# Tuning a nanobody against a Sphingomonas histidine kinase

The target is a histidine kinase from Sphingomonas melonis, possibly just one domain of it: MLSSRCPSQGDAARFFELLANRLQLASTSIGTMMTAVAPIAMMSRRMRALAVVVADVVHFIETCAAKDASLKVYVALGFEDGQLVLGVGAEGEMVPAGSASAARGWRRASAIVQLLGGEAERGVDGERMVFGMTFPAGAAS

The starting binder is a 115-residue nanobody: QVQLQESGGGLVQAGGSLRLSCAASGSHLILSDVTWYRQAPGKQREWVATMPWTGEIDYASSVEGRFTLSRDNAKNTVYLQMNSLKPEDTAVYYCNLYYLTNDYWGQGTQVTVSS

Predicted structure:
Amino acid sequence: MLSSRCPSQGDAARFFELLANRLQLASTSIGTMMTAVAPIAMMSRRMRALAVVVADVVHFIETCAAKDASLKVYVALGFEDGQLVLGVGAEGEMVPAGSASAARGWRRASAIVQLLGGEAERGVDGERMVFGMTFPAGAAS
Amino acid sequence: QVQLQESGGGLVQAGGSLRLSCAASGSHLILSDVTWYRQAPGKQREWVATMPWTGEIDYASSVEGRFTLSRDNAKNTVYLQMNSLKPEDTAVYYCNLYYLTNDYWGQGTQVTVSS
Repeated sequence: MLSSRCPSQGDAARFFELLANRLQLASTSIGTMMTAVAPIAMMSRRMRALAVVVADVVHFIETCAAKDASLKVYVALGFEDGQLVLGVGAEGEMVPAGSASAARGWRRASAIVQLLGGEAERGVDGERMVFGMTFPAGAAS
Repeated sequence: QVQLQESGGGLVQAGGSLRLSCAASGSHLILSDVTWYRQAPGKQREWVATMPWTGEIDYASSVEGRFTLSRDNAKNTVYLQMNSLKPEDTAVYYCNLYYLTNDYWGQGTQVTVSS
């Protein structure tokens, strides 16, 4: 941040790596946190909005963790075919979420994705959850 | 809808190299596990290598050290670099994409290694 002269832009890779580390340290359910974030120059306001999305999805995942689970959680951000793609996934022993607070977090994350012109989708198969959020090329600029 | 297209197969002499490509559309590789399989005539389909979306790659022992997976997220494409090819590597190679808990398959690309 302080070394950058580009107004309102920052390095997404460093930003989300630091966020992921903080989320892991705050959790009792996450044993491994991995990041795969492309070196994307991104507006600071967009980075902050996506940070809320990532945090909300990670919180949702934590509410799905089985007792004493040690989840492997993944955060990915990059461009694919001209779209900005944000992914948050988890592997490990999980149970279906039922809490009202988890539902609120997901609703907020989804709303932010829509406000940024994107779409959210998810898949679940027993021991894996994947949340995909995509933004068209125009929305990324 | 998700579509996969394998390419890069062909005829090569033993000891040669080929690079296979698996180009995806309607999906996002950074949210996907990508697996290569191969099937020789009259044989069962054989697992070759898997690249989970977080990048910890695993290879079958028969190809480890000779084959390398990589990806180009900007092109939504996965590559299988095949070095030191042997006649036993002759097969149709298939790309499988596991995206949001669904499997998708390409039509395959033929690799033929002559002795």

The site is a face of β-strands with a mix of small, hydrophobic and charged residues. The nanobody's CDR1 loop lies over target V85 and reaches E80 at one edge, CDR2 sits by target Y74, and CDR3 runs along the stretch from target E121 to V130. Residues are numbered sequentially along each chain, without an antibody numbering scheme.

All structures and binding changes here are computed, and none is measured. Each mutant is built on the running best, initially the starting nanobody, and compared with it.

## CDR3 and the middle of the sheet

The first mutant is N102R, at a CDR3 asparagine that has no stable contact with the target. For this variant, predicted affinity holds about steady. The arginine finds no partner either, which probably explains the indifference. Binder L31 loses its contact with target G132, but at no apparent cost. The running best keeps N102.

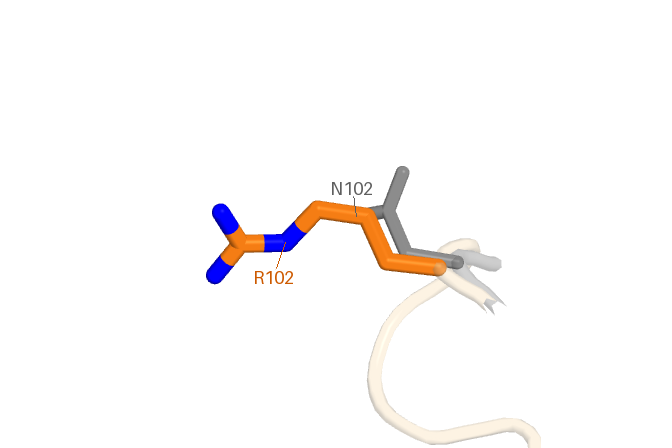
N102R, with the old side chain in gray and the new one in orange; target residues, blue in these close-ups, are too distant to be drawn here. Dashes in these pictures mark polar contacts in a single prediction; the text follows the consensus of the predictions, so the two can differ.

Next door, T101P replaces a binder threonine that rests against target G123, V124 and D125. When this swap is applied, binding is expected to weaken. The model cannot place the mutant with confidence, so there are no new contacts to read. Proline restricts the backbone and lacks threonine's hydroxyl, and either difference could spoil the fit along this strand. T101 stays.

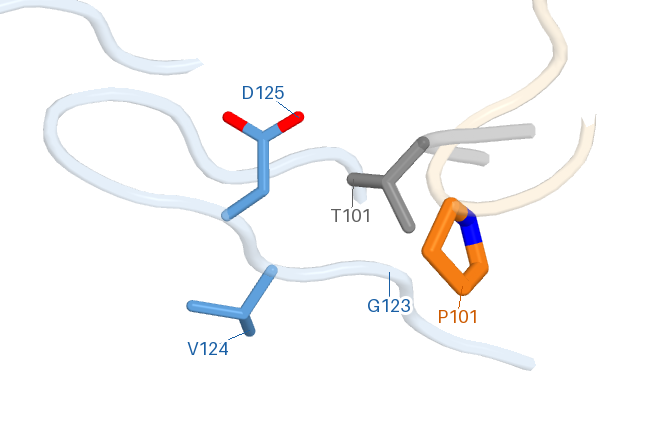
T101P beside target G123, V124 and D125.

L31K moves to CDR1, where the leucine lies against target V85 and G132. With this swap, predicted affinity falls sharply, and no reliable pose emerges. Valine and glycine make a nonpolar floor, and a lysine pressed onto it would probably have to shed water with little in return. The leucine is kept.

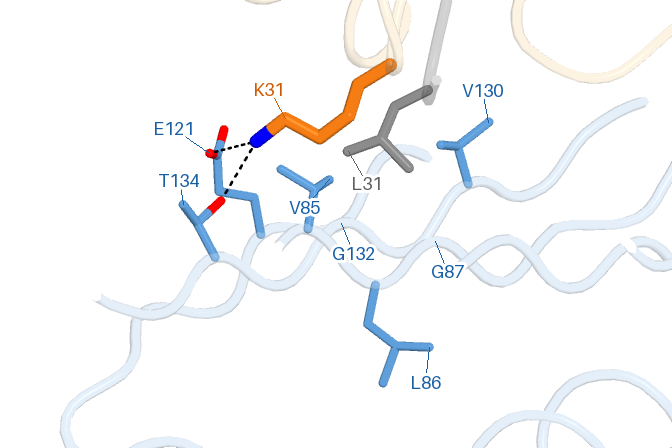
L31K among target V85, G87, V130 and G132.

Back in CDR3, Y98L removes a tyrosine that hydrogen-bonds to target D125 and leans on R128. Modelled engagement of the target is essentially unchanged. The leucine gives up the hydrogen bond but still touches R128, whose long side chain offers a hydrocarbon surface. That packing may be the part that matters here. With no clear gain, the running best retains Y98.

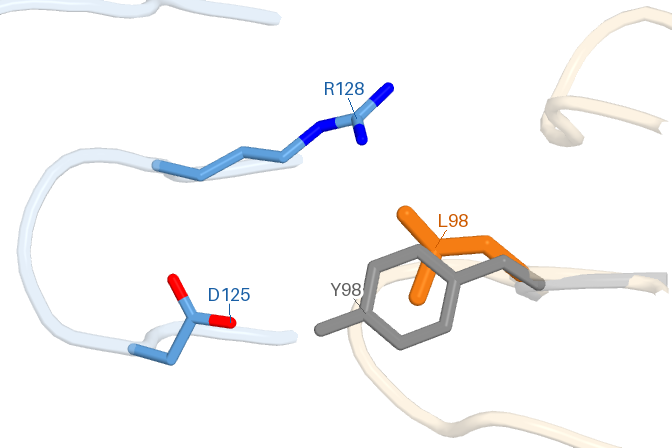
Y98L next to target D125 and R128.

T101L puts a larger, purely hydrophobic residue in place of the threonine that meets target G123, V124 and D125. Predicted affinity comes out lower, and the binder's placement is uncertain. Leucine leaves the backbone freer than proline does, so rigidity cannot be the whole problem at this position. A small, polar side chain may simply suit it better, and the swap is dropped.

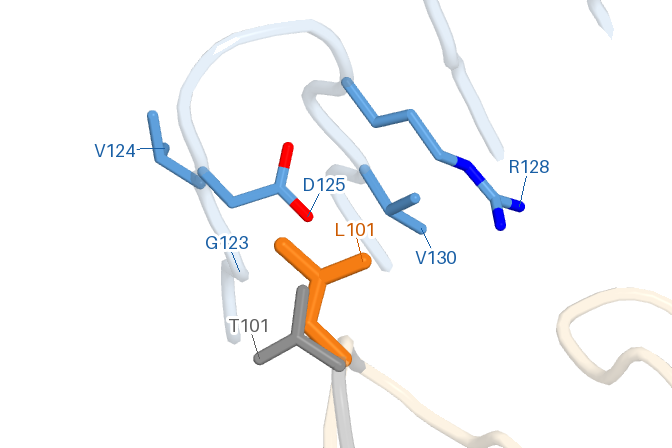
T101L with target G123, V124, D125, R128 and V130.

## Around target Y74 and G123

T54W enlarges a CDR2 residue that touches only target Y74. For this variant, computed affinity stays about the same. The tryptophan keeps that contact, adds a hydrogen bond to Y74 and reaches target E91. The contacts do not explain why this brings no benefit, but they do show that the position can accommodate a large ring. T54 remains.

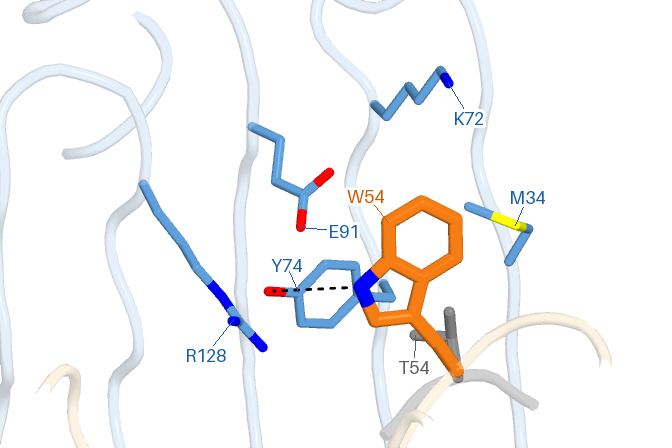
T54W near target M34, K72, Y74 and E91.

T101M offers a long, flexible side chain to the threonine's partners, target G123, V124 and D125. With methionine in place, binding should weaken, according to the model. This mutant does settle into a pose, keeping all three contacts and adding target V130. Like proline and leucine, though, methionine has no hydroxyl, and the extra reach may not make up for putting a greasy group beside D125. The threonine stays.

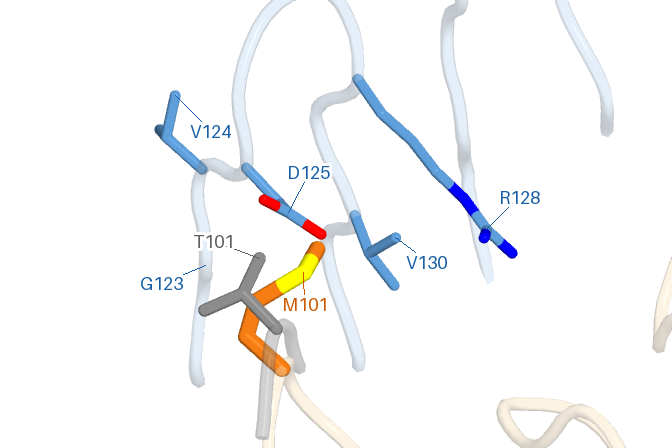
T101M alongside target G123, V124, D125 and V130.

## Loop contacts with target E80, R128 and E121

I30Y + T101Y introduces tyrosines in both CDR1 and CDR3. Binder I30 nestles among target A76, L77, G78, E80 and V85, with its backbone hydrogen-bonded to E80, while T101 lies along G123 to D125. Together the swaps bring a steep fall in predicted affinity and leave no dependable pose. A ring may be too bulky for the snug I30 site, but every earlier replacement of T101 also hurts, so the blame cannot be divided. Neither swap is kept.

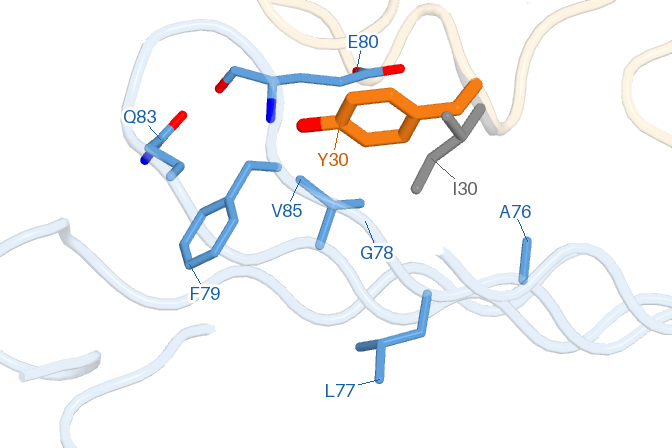
I30Y laid onto the earlier design's pose, with target A76, L77, G78, E80 and V85.

H28T + D33I alters two CDR1 residues: a histidine in contact with target V85 and T134, and an aspartate that forms a salt bridge with target R128. Engagement of the target is predicted to wane. T28 touches E80 and V85, I33 only grazes E91 and R128, and binder T54 picks up target M34. Losing the salt bridge is a plausible cause, although the histidine leaves at the same time and may matter too. Both original residues remain.

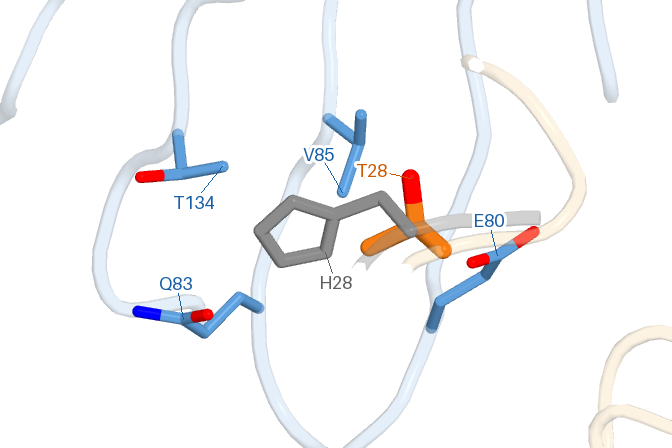
H28T near target E80, Q83, V85 and T134.

Y99V shortens a CDR3 tyrosine that hydrogen-bonds to target E121. The predicted affinity is reduced. Valine makes no lasting contact with the target, and it has neither the length nor the polar tip to reach the glutamate. That lost link is the likely cost, and Y99 is retained.

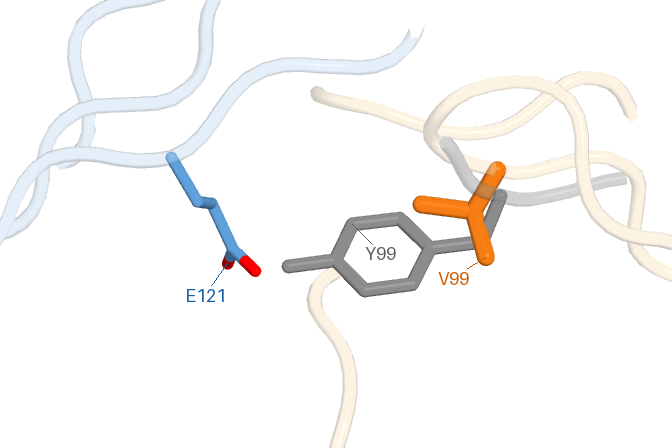
Y99V and target E121.

## CDR2 and CDR3 across the strands

W53M + L100Y makes one side chain slimmer and another larger. In CDR2, W53 covers target Y74, A76, G87, V88 and G89, and in CDR3, L100 touches target E121 and V130. For this variant, predicted affinity improves, and it becomes the running best.

M53 keeps only the Y74 contact. Y100 spreads across target E121, R122, G123, V130 and G132, and forms a backbone hydrogen bond with R128 and another bond to the backbone of G132. Glycines leave room on a sheet's surface, which suits a flat ring with a polar tip. That makes Y100 a tempting explanation, but neither swap is tested alone, so the credit belongs to the pair.

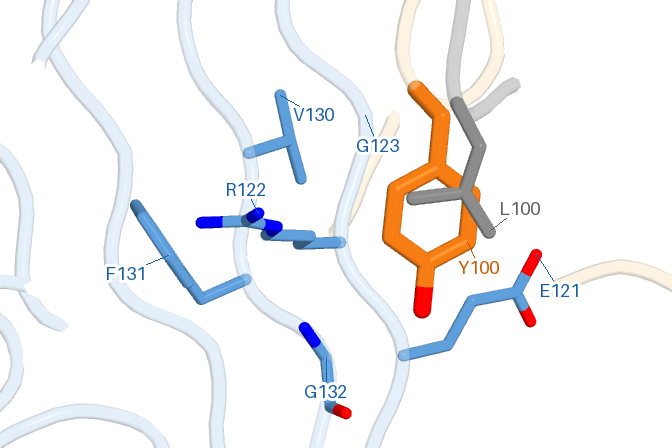
L100Y over target E121, R122, G123, V130, F131 and G132.

On this new background, E56T replaces a CDR2 glutamate with no consistent target contact. When it is applied, binding is expected to stay much as it is. The threonine also stays clear of the target, so removing the charge seems to matter little in this pose. The running best keeps E56.

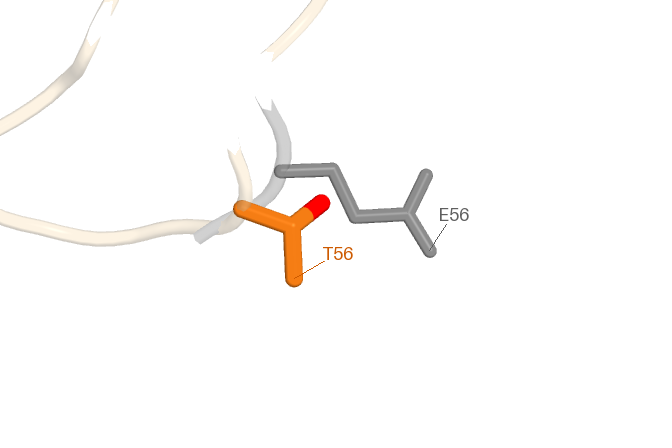
E56T, with no target residue close enough to be drawn.

## CDR1 and the base of CDR3

L29R changes a binder residue whose contact with the target is a backbone hydrogen bond to E80. The swap sends predicted affinity far down, and the model finds no convincing pose. An arginine near a glutamate looks attractive, and its backbone could in principle make the same bond. Perhaps the leucine helps shape CDR1 so that the backbone meets E80, though the contacts alone cannot show this. L29 stays.

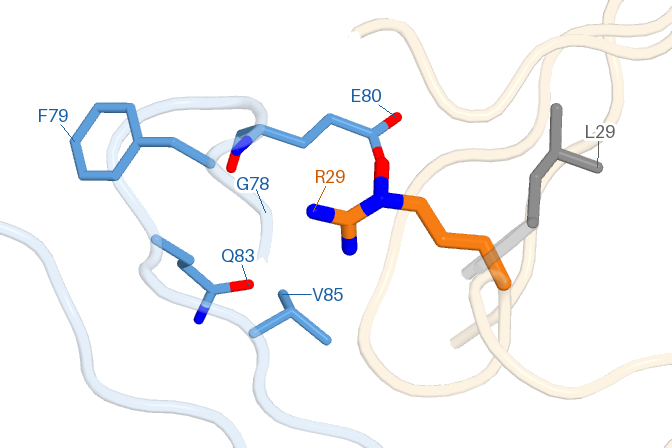
L29R near target G78, F79, E80, Q83 and V85.

S27A + L31Y pairs a swap at a binder serine that has no regular target contact with one at the leucine now resting on target V85, V130 and G132. Modelled engagement drops heavily, with no trustworthy placement. Since lysine at 31 is also very costly, the likelier reading is that this spot wants a nonpolar residue of about leucine's size. A contribution from S27A cannot be excluded, and both swaps are discarded.

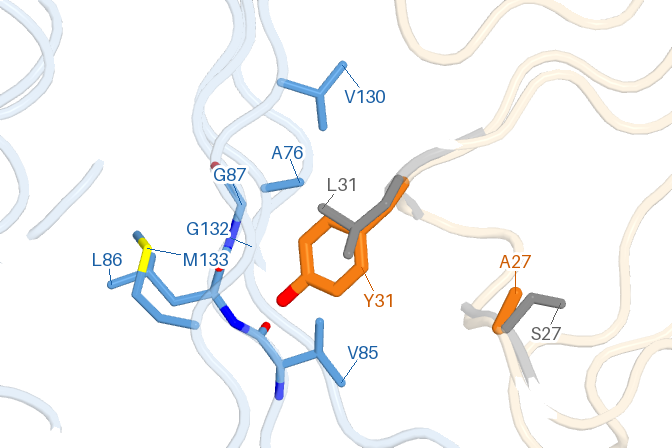
L31Y from the S27A + L31Y mutant, laid onto the earlier design's pose near target V85, G87, V130 and G132.

H28R + S32R adds two positive charges to CDR1. In the running best, H28 hydrogen-bonds to target E80 and lies against V85 and T134, while S32 just brushes target R128. Predicted affinity is severely compromised, and the pose is unresolved. An arginine at 32 could be repelled by R128, and one at 28 could fit poorly where the histidine ring sits. Either or both may be responsible, and neither is carried forward.

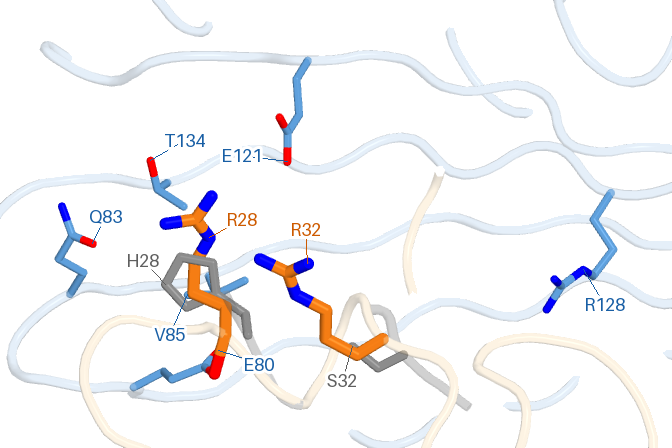
H28R + S32R with target E80, Q83, V85, E121, R128 and T134.

L29D + Y98L replaces the CDR1 leucine whose backbone bonds to target E80, along with the CDR3 tyrosine, which in this background only leans on target R128. For this variant, computed affinity declines steeply, and the binder cannot be confidently positioned. Suspicion falls on L29D, because Y98L is harmless in the starting design. Aspartate might repel E80, but arginine fares badly too, so losing the leucine is the simpler explanation. The running best is unchanged.

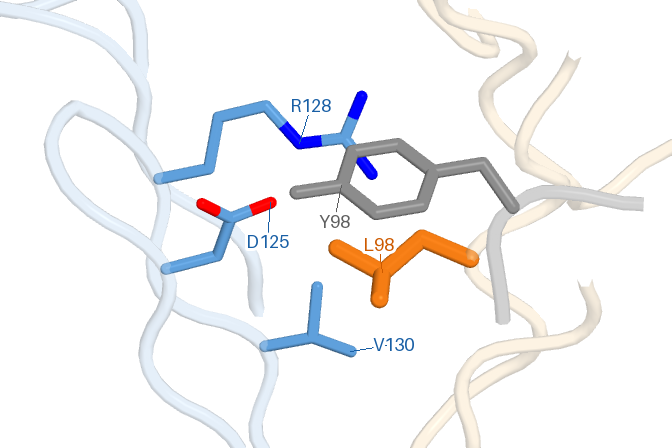
Y98L from the L29D + Y98L mutant, beside target D125, R128 and V130.

Y98L is then made alone on the W53M + L100Y background, again replacing the tyrosine that rests on target R128. With this swap, binding is predicted to strengthen, and the mutant becomes the running best. L98 keeps the R128 contact, and binder T101 now touches R128 as well.

The same swap makes little difference in the starting design, where it costs a hydrogen bond to target D125. Here that bond is already absent, so the smaller side chain may let the loop settle with less to lose. The result also points to L29D as the source of the previous mutant's decline.

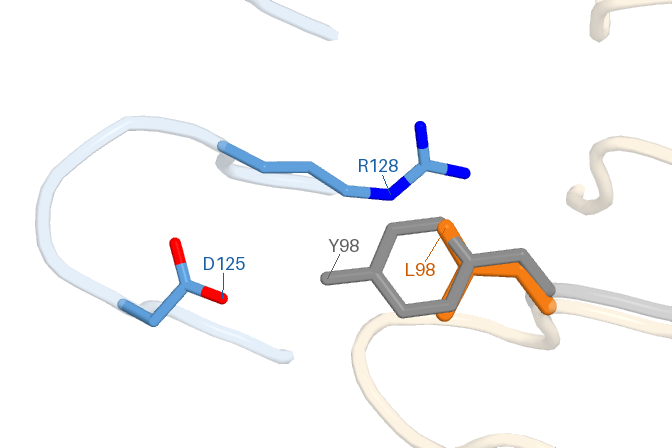
Y98L by target D125 and R128.

## What this target wants

The best design overall carries W53M + Y98L + L100Y: QVQLQESGGGLVQAGGSLRLSCAASGSHLILSDVTWYRQAPGKQREWVATMPMTGEIDYASSVEGRFTLSRDNAKNTVYLQMNSLKPEDTAVYYCNLLYYTNDYWGQGTQVTVSS

Its predicted binding is far better than that of the starting nanobody, although the modelled interface is only moderately certain.

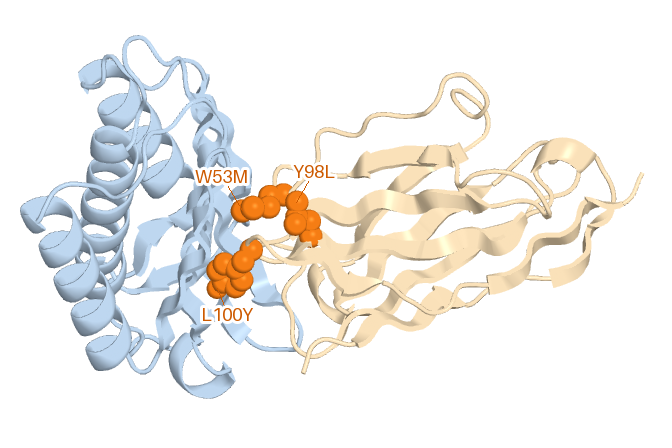
The final complex, with the target in pale blue, the binder in pale orange and the side chains that differ from the start as orange spheres.

The predictions favor keeping CDR1 intact. The backbones of binder L29 and I30 bond to target E80, I30 and L31 cover the nonpolar patch around V85, and H28 hydrogen-bonds to E80 and Q83. Medium-sized aliphatic side chains look best at 29 to 31, and every mutant with a charge or an aromatic ring there fares much worse. Binder D33 supplies a salt bridge to target R128, despite sitting near the like-charged E91.

In CDR3, they favor leucine at 98 against target R128, tyrosine at 100 across the glycine-bearing strands, and a small, polar threonine at 101, where proline and larger hydrophobic residues lose ground. Tyrosine is preferred to valine at 99 in the starting design, though its bond to target E121 is absent from the final model.

CDR2 appears more forgiving. Methionine at 53, tested only alongside Y100, touches target Y74 and V130, and extra bulk at 54 brings no predicted gain. Binder E56 ends up in a salt bridge with target K72, but the value of that bridge is untested. Overall, the predictions favor a close fit to the strands and warn against adding charge to CDR1 just because an acidic target residue is nearby.